# Mutating a minibinder against UBC9

The target was the SUMO-conjugating enzyme UBC9.

Target sequence: MSDLCKQRLQEERKNWRKDHPYGFLCKPTKSTDGTLNLMRWEATLPGKTGTPWEGGEYKLQLEFPRSYPQDPPVVRFTPALFHPNVYPDGKICLSIIGYAWKPAITLKEILLGVQELLDTPNLASPANGPAYNLKKKSPAQYEKRIREIAKANAPKDQD

Starting binder sequence: MSVKERIEAIVRKYFPDDKEFREVLRRTETYLKALRNDAREGEMTPEEAARDAEKLIKYLRKQR

Co-folded model of the target and the binder:
Amino acid sequence: MSDLCKQRLQEERKNWRKDHPYGFLCKPTKSTDGTLNLMRWEATLPGKTGTPWEGGEYKLQLEFPRSYPQDPPVVRFTPALFHPNVYPDGKICLSIIGYAWKPAITLKEILLGVQELLDTPNLASPANGPAYNLKKKSPAQYEKRIREIAKANAPKDQD
Amino acid sequence: MSVKERIEAIVRKYFPDDKEFREVLRRTETYLKALRNDAREGEMTPEEAARDAEKLIKYLRKQR
């Protein structure tokens, strides 16, 4: 089990380095001693062009169970985002990492699915009451809030 | 030539106008910085970093 999980994660790393969506970052974290931690990855994805999320860069953590790929990773925005399908602790509610998980689903597919979820929330399964309520009550104010989030998450002037 | 200089030369190649050059660098800083850091730490070669940078920059040029 642990060997299968490690082999699959090494395969995912190799494939990601060879080919990944433009502007996406995804790599294993390092432990305090400088060695790779294949069980916890960090990622950054851009908001999709043509959506209110555009211009923002959104950080994620992926935490893999020892049973991976039989079970999906837990994927969190860090920090949590104001979004109907993102729990207050940042955990993402998305079918392909939940009830529709299949072992063949790749990290590329997960991250593209998360990007799509940003502008196509599932209003049948709210995880964030305030975000859900605002989208239902006032779509215009919801979009304004999203554009403010995108601006706050835009690349910073580094010097 | 450093990895940073190689990457900036790539951006200038596809976006020679100074205003566009600076805007593209700003938009892509997180990604390009990650490439430079990975090359510095030996996670990829300078050539691999430049290639990945060029793929993104060419894509952005096509989106104009």
């Amino acid at each position: 089990m642990s060997d299968l999980c490690k082999q699959r994660l090494q395969e995912e790393r190799k494939n990601w380095r060879k080919d990944h969506p433009y502007g996406f970052l995804c790599k294993p974290t390092k432990s305090t001693d400088g060695t790779l931690n294949l069980m916890r990855w960090e990622a950054t994805l851009p908001g999709k062009t043509g959506t209110p999320w555009e211009g923002g860069e959104y950080k994620l953590q992926l935490e893999f169970p020892r049973s991976y790929p039989q079970d999906p990773p837990v994927v969190r925005f860090t920090p949590a985002l104001f979004h109907p399908n993102v729990y207050p602790d940042g955990k993402i509610c998305l079918s392909i990492i939940g009830y529709a998980w299949k072992p063949a689903i790749t990290l590329k597919e997960i991250l593209l699915g998360v990007q799509e979820l940003l502008d196509t929330p599932n209003l049948a399964s709210p995880a964030n009451g305030p975000a859900y309520n605002l989208k239902k009550k006032s779509p215009a104010q919801y979009e304004k809030r999203i554009r403010e989030i995108a601006k706050a998450n835009a690349p910073k002037d580094q010097d | 030539m450093s990895v940073k200089e190689r990457i900036e030369a790539i951006v200038r190649k596809y976006f020679p106008d100074d205003k566009e050059f600076r805007e593209v660098l700003r938009r892509t800083e997180t990604y390009l910085k990650a490439l430079r850091n990975d090359a510095r730490e030996g996670e990829m070669t300078p050539e691999e970093a430049a290639r990945d940078a060029e793929k993104l920059i060419k894509y952005l040029r096509k989106q104009r």

However plausible they look, all the structures and binding effects here were computed, not measured.

## Helix 2 and the loop beyond it

The first mutant combined Y31->F, E41->W, E43->Y and L56->M. The binder's Y31 hydrogen-bonded to target H20 and lay against G23, F24 and L25. Its E41 paired with target K30, E43 with R13 and K30, and L56 rested on target Y22. These mutations made predicted binding weaker. No reliable pose emerged, perhaps because a hydroxyl and the loop's acidic anchors went together.

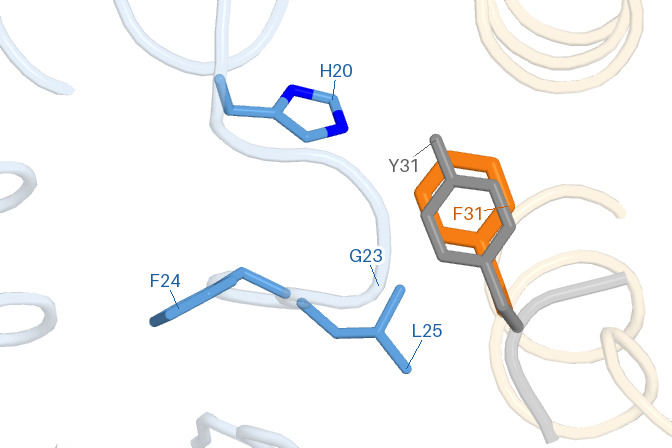
Y31->F near target H20, G23, F24 and L25, with the old side chain gray, the new one orange and target residues blue. These views use one predicted model apiece and draw its polar contacts as dashes; a bond that most other predictions lack is treated as absent in the text.

Y31->H changed only that tyrosine beside target H20. With it, predicted binding weakened, and the binder could not be placed confidently. Histidine can hydrogen-bond, but it may be too short to reach H20 while covering target L25.

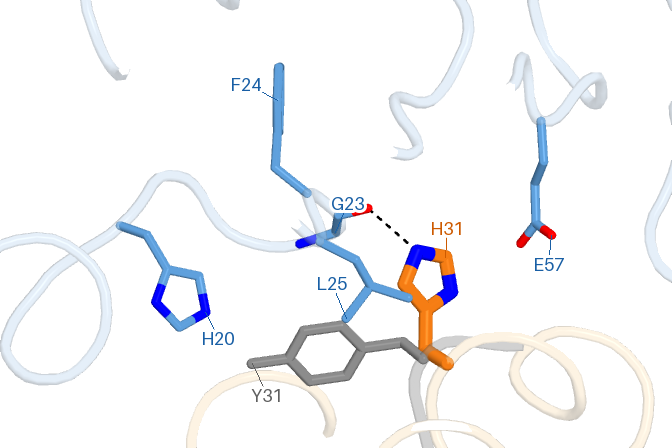
Y31->H near target H20, G23, F24, L25 and E57.

Next came E41->K, E43->L, D52->T and L56->M, replacing the same glutamates and leucine, plus an aspartate that grazed target R17 and H20. The modelled interaction lost strength against the baseline. The pose was uncertain, but trading acids for lysine and leucine plausibly suited the basic patch around target K30 poorly.

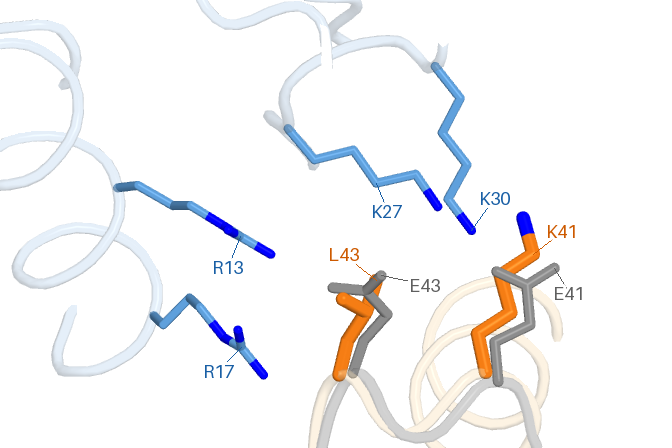
E43->L and E41->K, laid onto the earlier pose, near target R13, R17, K27 and K30.

## Helix 3 and its neighbours

D52->H, in helix 3, altered only the aspartate at the edge of target R17 and H20. The predicted result was a large gain, and this became the baseline. The histidine hydrogen-bonded to the backbone of target R17 and leaned on H20, while binder E48 met target R17 and binder K55 paired with target D19. A polar ring apparently filled space that aspartate had left unused.

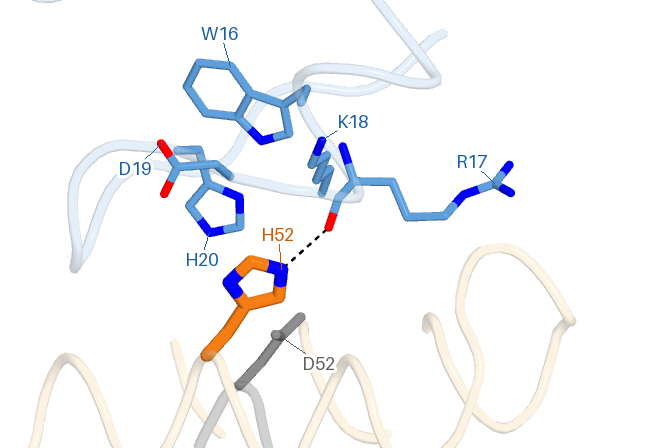
D52->H near target W16, R17, K18, D19 and H20.

E29->I replaced a helix 2 glutamate that only brushed target D157. It made predicted binding much weaker and left no dependable pose. So faint a contact did not explain the loss.

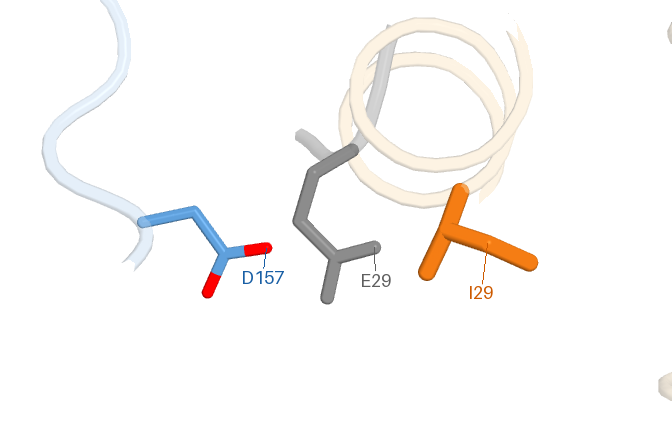
E29->I, laid onto the earlier pose, near target D157.

E48->D shortened the acid lying against target R17. With it, predicted binding held about steady, and the baseline stayed. The aspartate had no lasting partner, while binder R26 gained a hydrogen bond to the backbone of target P155. Either the R17 contact mattered little or the new bond offset it.

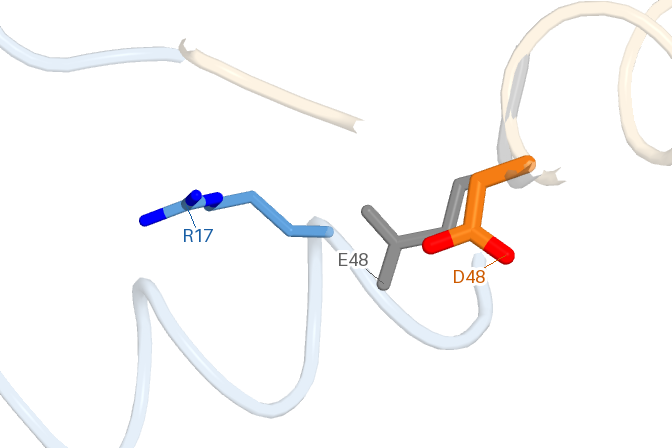
E48->D near target R17.

E43->F, E48->D, R51->S and L56->F came together. The old residues had, respectively, paired with target R13, touched R17, hydrogen-bonded to the K18 backbone and covered Y22. The computed interaction lost a great deal of strength, with no trustworthy pose. Since E48->D alone had been neutral, suspicion fell on the others, particularly the lost charges.

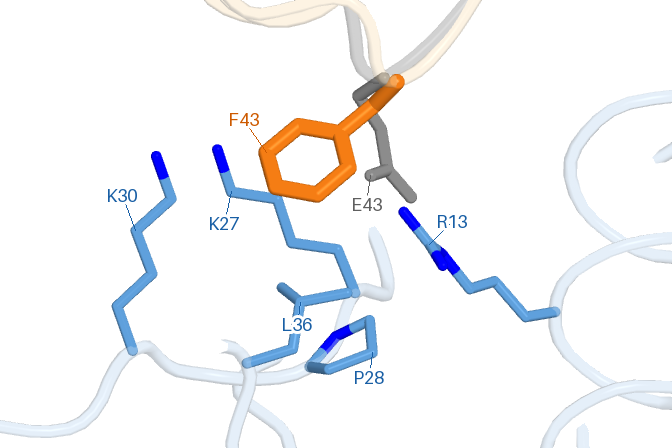
E43->F, laid onto the earlier pose, near target R13, K27, P28, K30 and L36.

D38->N neutralized the helix 2 aspartate that formed a salt bridge with target K27. The predicted result was a large loss relative to the baseline. Asparagine still hydrogen-bonded to K27, and binder E41 switched to that lysine from target K30. Because the side chains are nearly the same shape, the charge was probably what mattered.

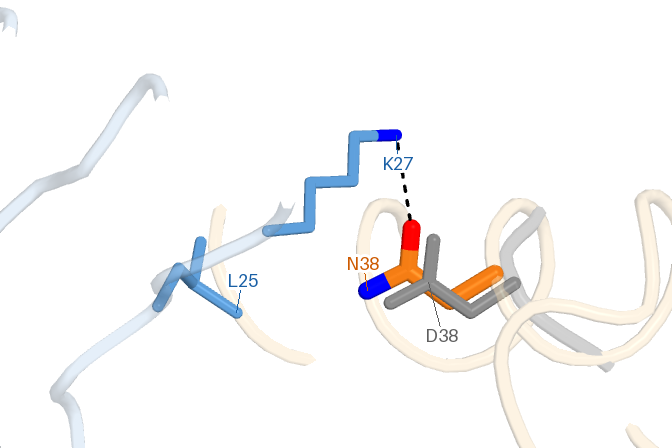
D38->N near target L25 and K27.

R51->V removed the arginine that reached the backbone of target K18. It made predicted binding much weaker. Valine found no steady partner, and binder E48 and K55 lost hold of target R17 and D19. The long hydrogen-bond donor seemed to secure this whole stretch of helix 3.

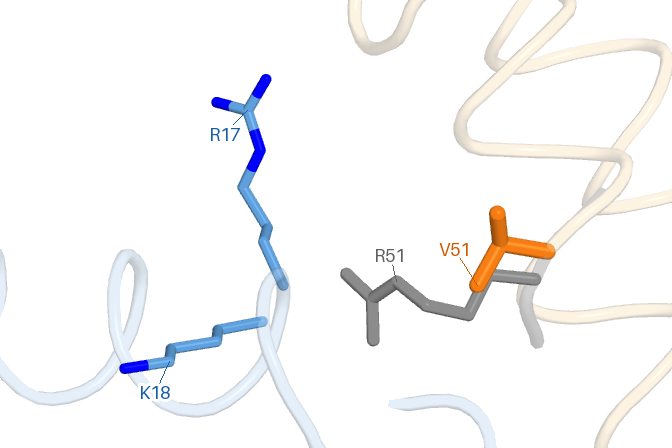
R51->V near target R17 and K18.

The next mutant carried R27->L, E29->A, R51->E and R61->Y. Binder R27 skimmed target E57 and P155, E29 skimmed D157, R51 held the K18 backbone, and R61 had no regular partner. With these mutations, predicted binding weakened sharply. L27 remained marginal and the other new residues made no lasting contact. Binder E48 and K55 let go just as with valine at 51, making the loss of that arginine the likeliest cause.

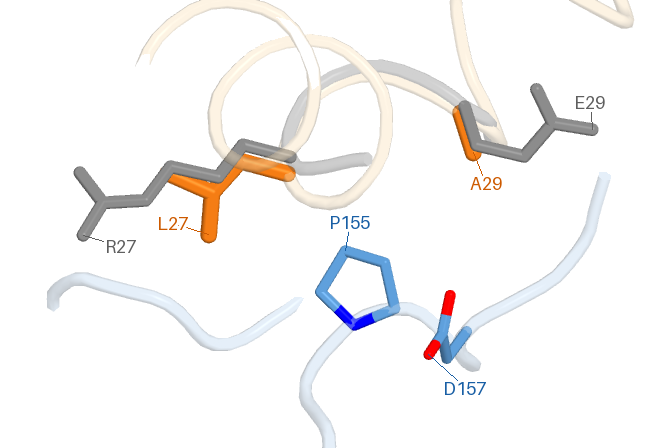
R27->L and E29->A near target P155 and D157.

L56->I swapped the leucine on target Y22 for its isomer. The modelled interaction was far weaker than the baseline's, and its pose was unresolved. Isoleucine branches closer to the backbone, which may have disturbed the helix or its fit against the ring.

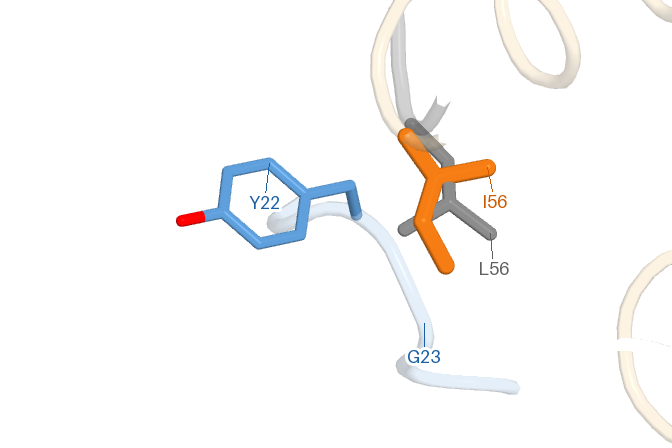
L56->I near target Y22 and G23.

## The loop and the aromatic contacts

E43->D, M44->I, L56->F and Y59->H were tried together. In the loop, binder E43 paired with target R13 and M44 lay on R17; in helix 3, L56 and Y59 both touched target Y22. The predicted result was a gain, and the baseline took all four mutations.

D43 formed salt bridges with target K27 and K30 and hydrogen-bonded to R13 through its backbone. I44 kept target R17, H59 kept Y22, and F56 spread across Y22 and G23, though some packing elsewhere disappeared. A well-placed acid and a broader ring may both have helped, but no single mutation could be credited.

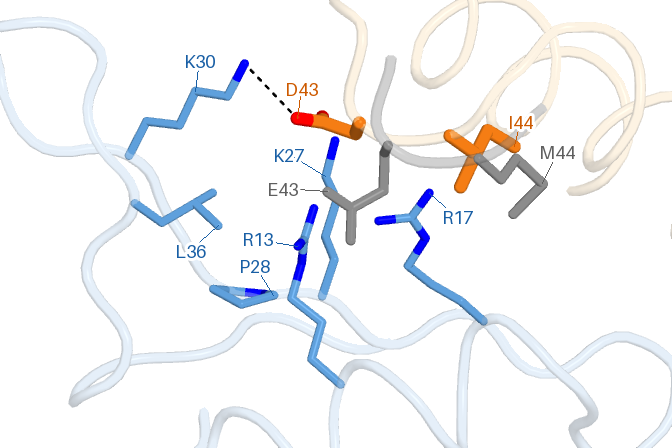
E43->D and M44->I near target R13, R17, K27, P28, K30 and L36.

Y31->T shrank the tyrosine that bonded to target H20 and covered G23 and L25. It made predicted binding much weaker, with no convincing placement. Threonine has a hydroxyl but little reach, again suggesting that this site needed tyrosine's full length.

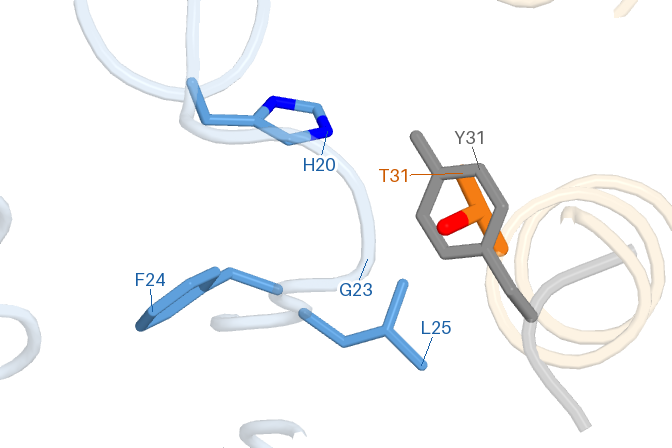
Y31->T near target H20, G23, F24 and L25.

T30->Y enlarged a threonine that touched and hydrogen-bonded to target E57. With it, predicted binding improved, and the mutation joined the baseline. The tyrosine lay against target E57 and P155 and hydrogen-bonded to the G23 backbone. Its ring probably helped by covering more surface, including a proline, which often suits aromatic partners.

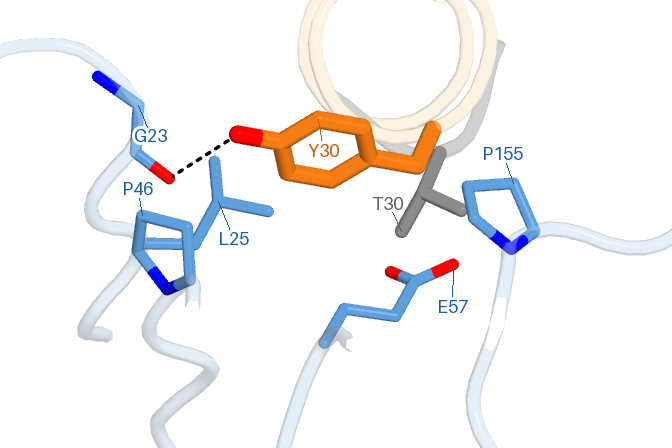
T30->Y near target G23, L25, P46, E57 and P155.

I44->T changed the loop residue resting on target R17. The computed interaction lost much of its strength. Threonine hardly reached R17, and binder D43 exchanged its backbone bond to target R13 for a salt bridge. A larger nonpolar side chain probably covered the arginine's carbon stem better and steadied the loop.

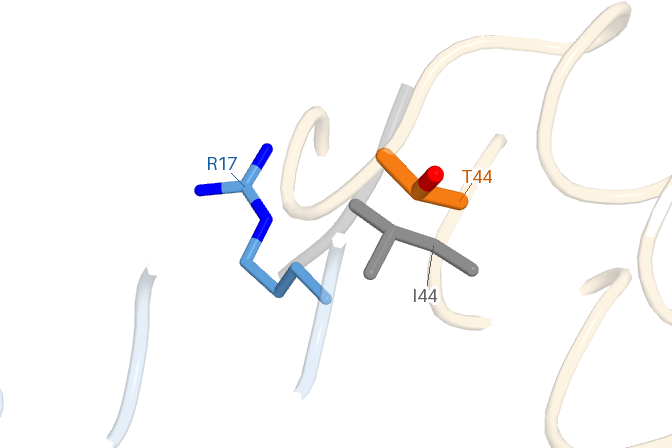
I44->T near target R17.

## Along helix 2 and across to helix 3

Y30->D, K33->H, R51->E and K55->L followed. Binder Y30 contacted target G23, E57 and P155, and K33 grazed Q158; R51 bonded to the backbones of target R17 and K18, and K55 paired with D19. The predicted result was a large loss, without a credible pose. Removing R51 had been costly before, and an aspartate near target E57 may have added repulsion.

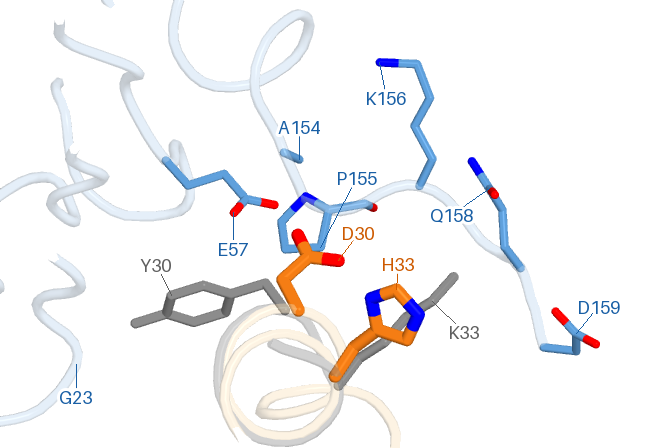
Y30->D and K33->H, laid onto the earlier pose, near target G23, E57, P155 and Q158.

Another mutant combined E29->M, I44->K, E48->D and F56->Y. Binder E29 brushed target Q158, I44 lay on R17, E48 now formed a salt bridge with R17, and F56 covered Y22 and G23. Together the mutations made predicted binding weaker.

M29 settled against target Q158, K44 and Y56 kept their partners, and D48 lost R17. The pose shifted, bringing binder R26 onto target P155, K156 and D157 but breaking the salt bridge from binder D38 to target K27. That trade, or a lysine beside an arginine, could have accounted for the loss.

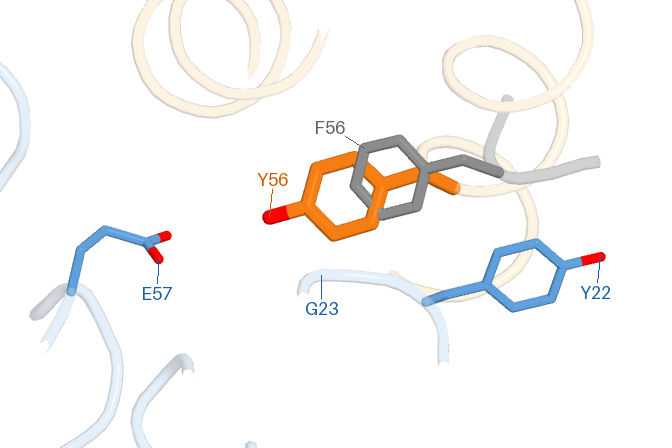
F56->Y near target Y22, G23 and E57.

Then came E8->R, in helix 1, with E23->I, E29->I and A34->G. Binder E8 and E23 had no steady partners, E29 brushed target Q158, and A34 sat against target L25. With these mutations, predicted binding improved, and all entered the baseline.

I23 packed against target E54, R8 and G34 only grazed D159 and L25, and I29 had no lasting contact. Binder L35 reached target L25, R26 reached P155, and Y30 gained T44 while losing its G23 bond. Removing an acid near target E54 may have helped, as may a closer approach allowed by glycine. E29->I, so costly alone earlier, was tolerated in this setting.

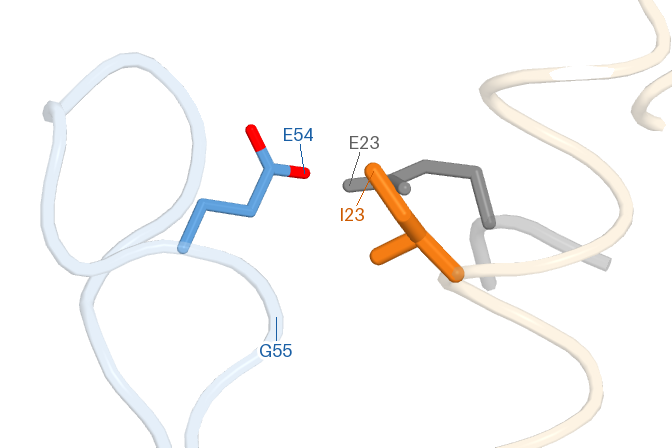
E23->I near target E54 and G55, with the old binder laid onto the new pose.

Y30->T restored the original threonine where tyrosine now lay across target T44, E57 and P155. The modelled interaction lost strength against the baseline. Threonine retained only P155, suggesting that the ring's coverage mattered even without its hydrogen bond.

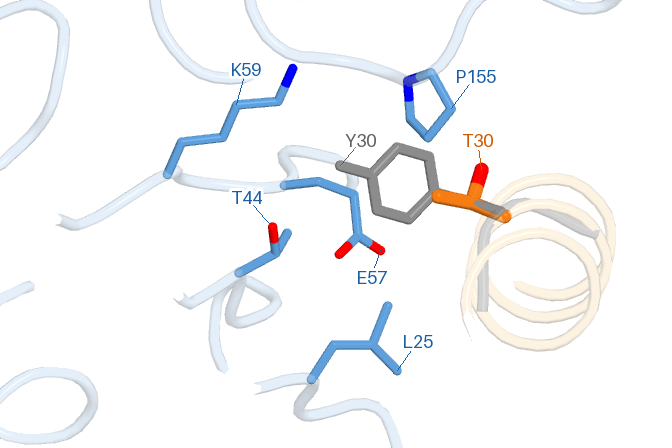
Y30->T near target L25, T44, E57, K59 and P155.

## What UBC9 wants from a binder

The best design, predicted to bind far better than the start and with a confidently modelled interface, carried E8->R, E23->I, E29->I, T30->Y, A34->G, E43->D, M44->I, D52->H, L56->F and Y59->H.

Final binder sequence: MSVKERIRAIVRKYFPDDKEFRIVLRRTIYYLKGLRNDAREGDITPEEAARHAEKFIKHLRKQR

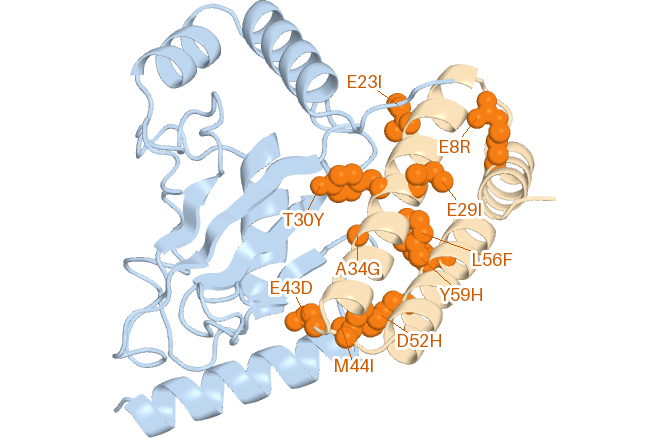
The final complex, with the target pale blue, the binder pale orange and side chains that differ from the start as orange spheres.

On helix 2, the predictions favored tyrosines at binder positions 30 and 31, the first covering target T44, E57 and P155, the second bonding to H20 above G23 and L25. They favored acids facing the target's basic patch of R13, K27 and K30, most clearly at position 38. The acids at 41 and 43 were never tested alone. Position 44 suited a sizeable nonpolar side chain against target R17.

On helix 3, they favored arginine at 51 and histidine at 52 for gripping the backbone around target R17 and K18, with binder K55 paired to target D19. Leucine or phenylalanine at 56 served against target Y22, although phenylalanine, like I23 and G34, was only adopted as part of a group.

They argued against shrinking either tyrosine, neutralizing D38, replacing R51, or placing threonine at 44 or isoleucine at 56. Position 29 added a caution: a mutation's predicted effect could depend on the rest of the binder, even where the residue hardly met the target.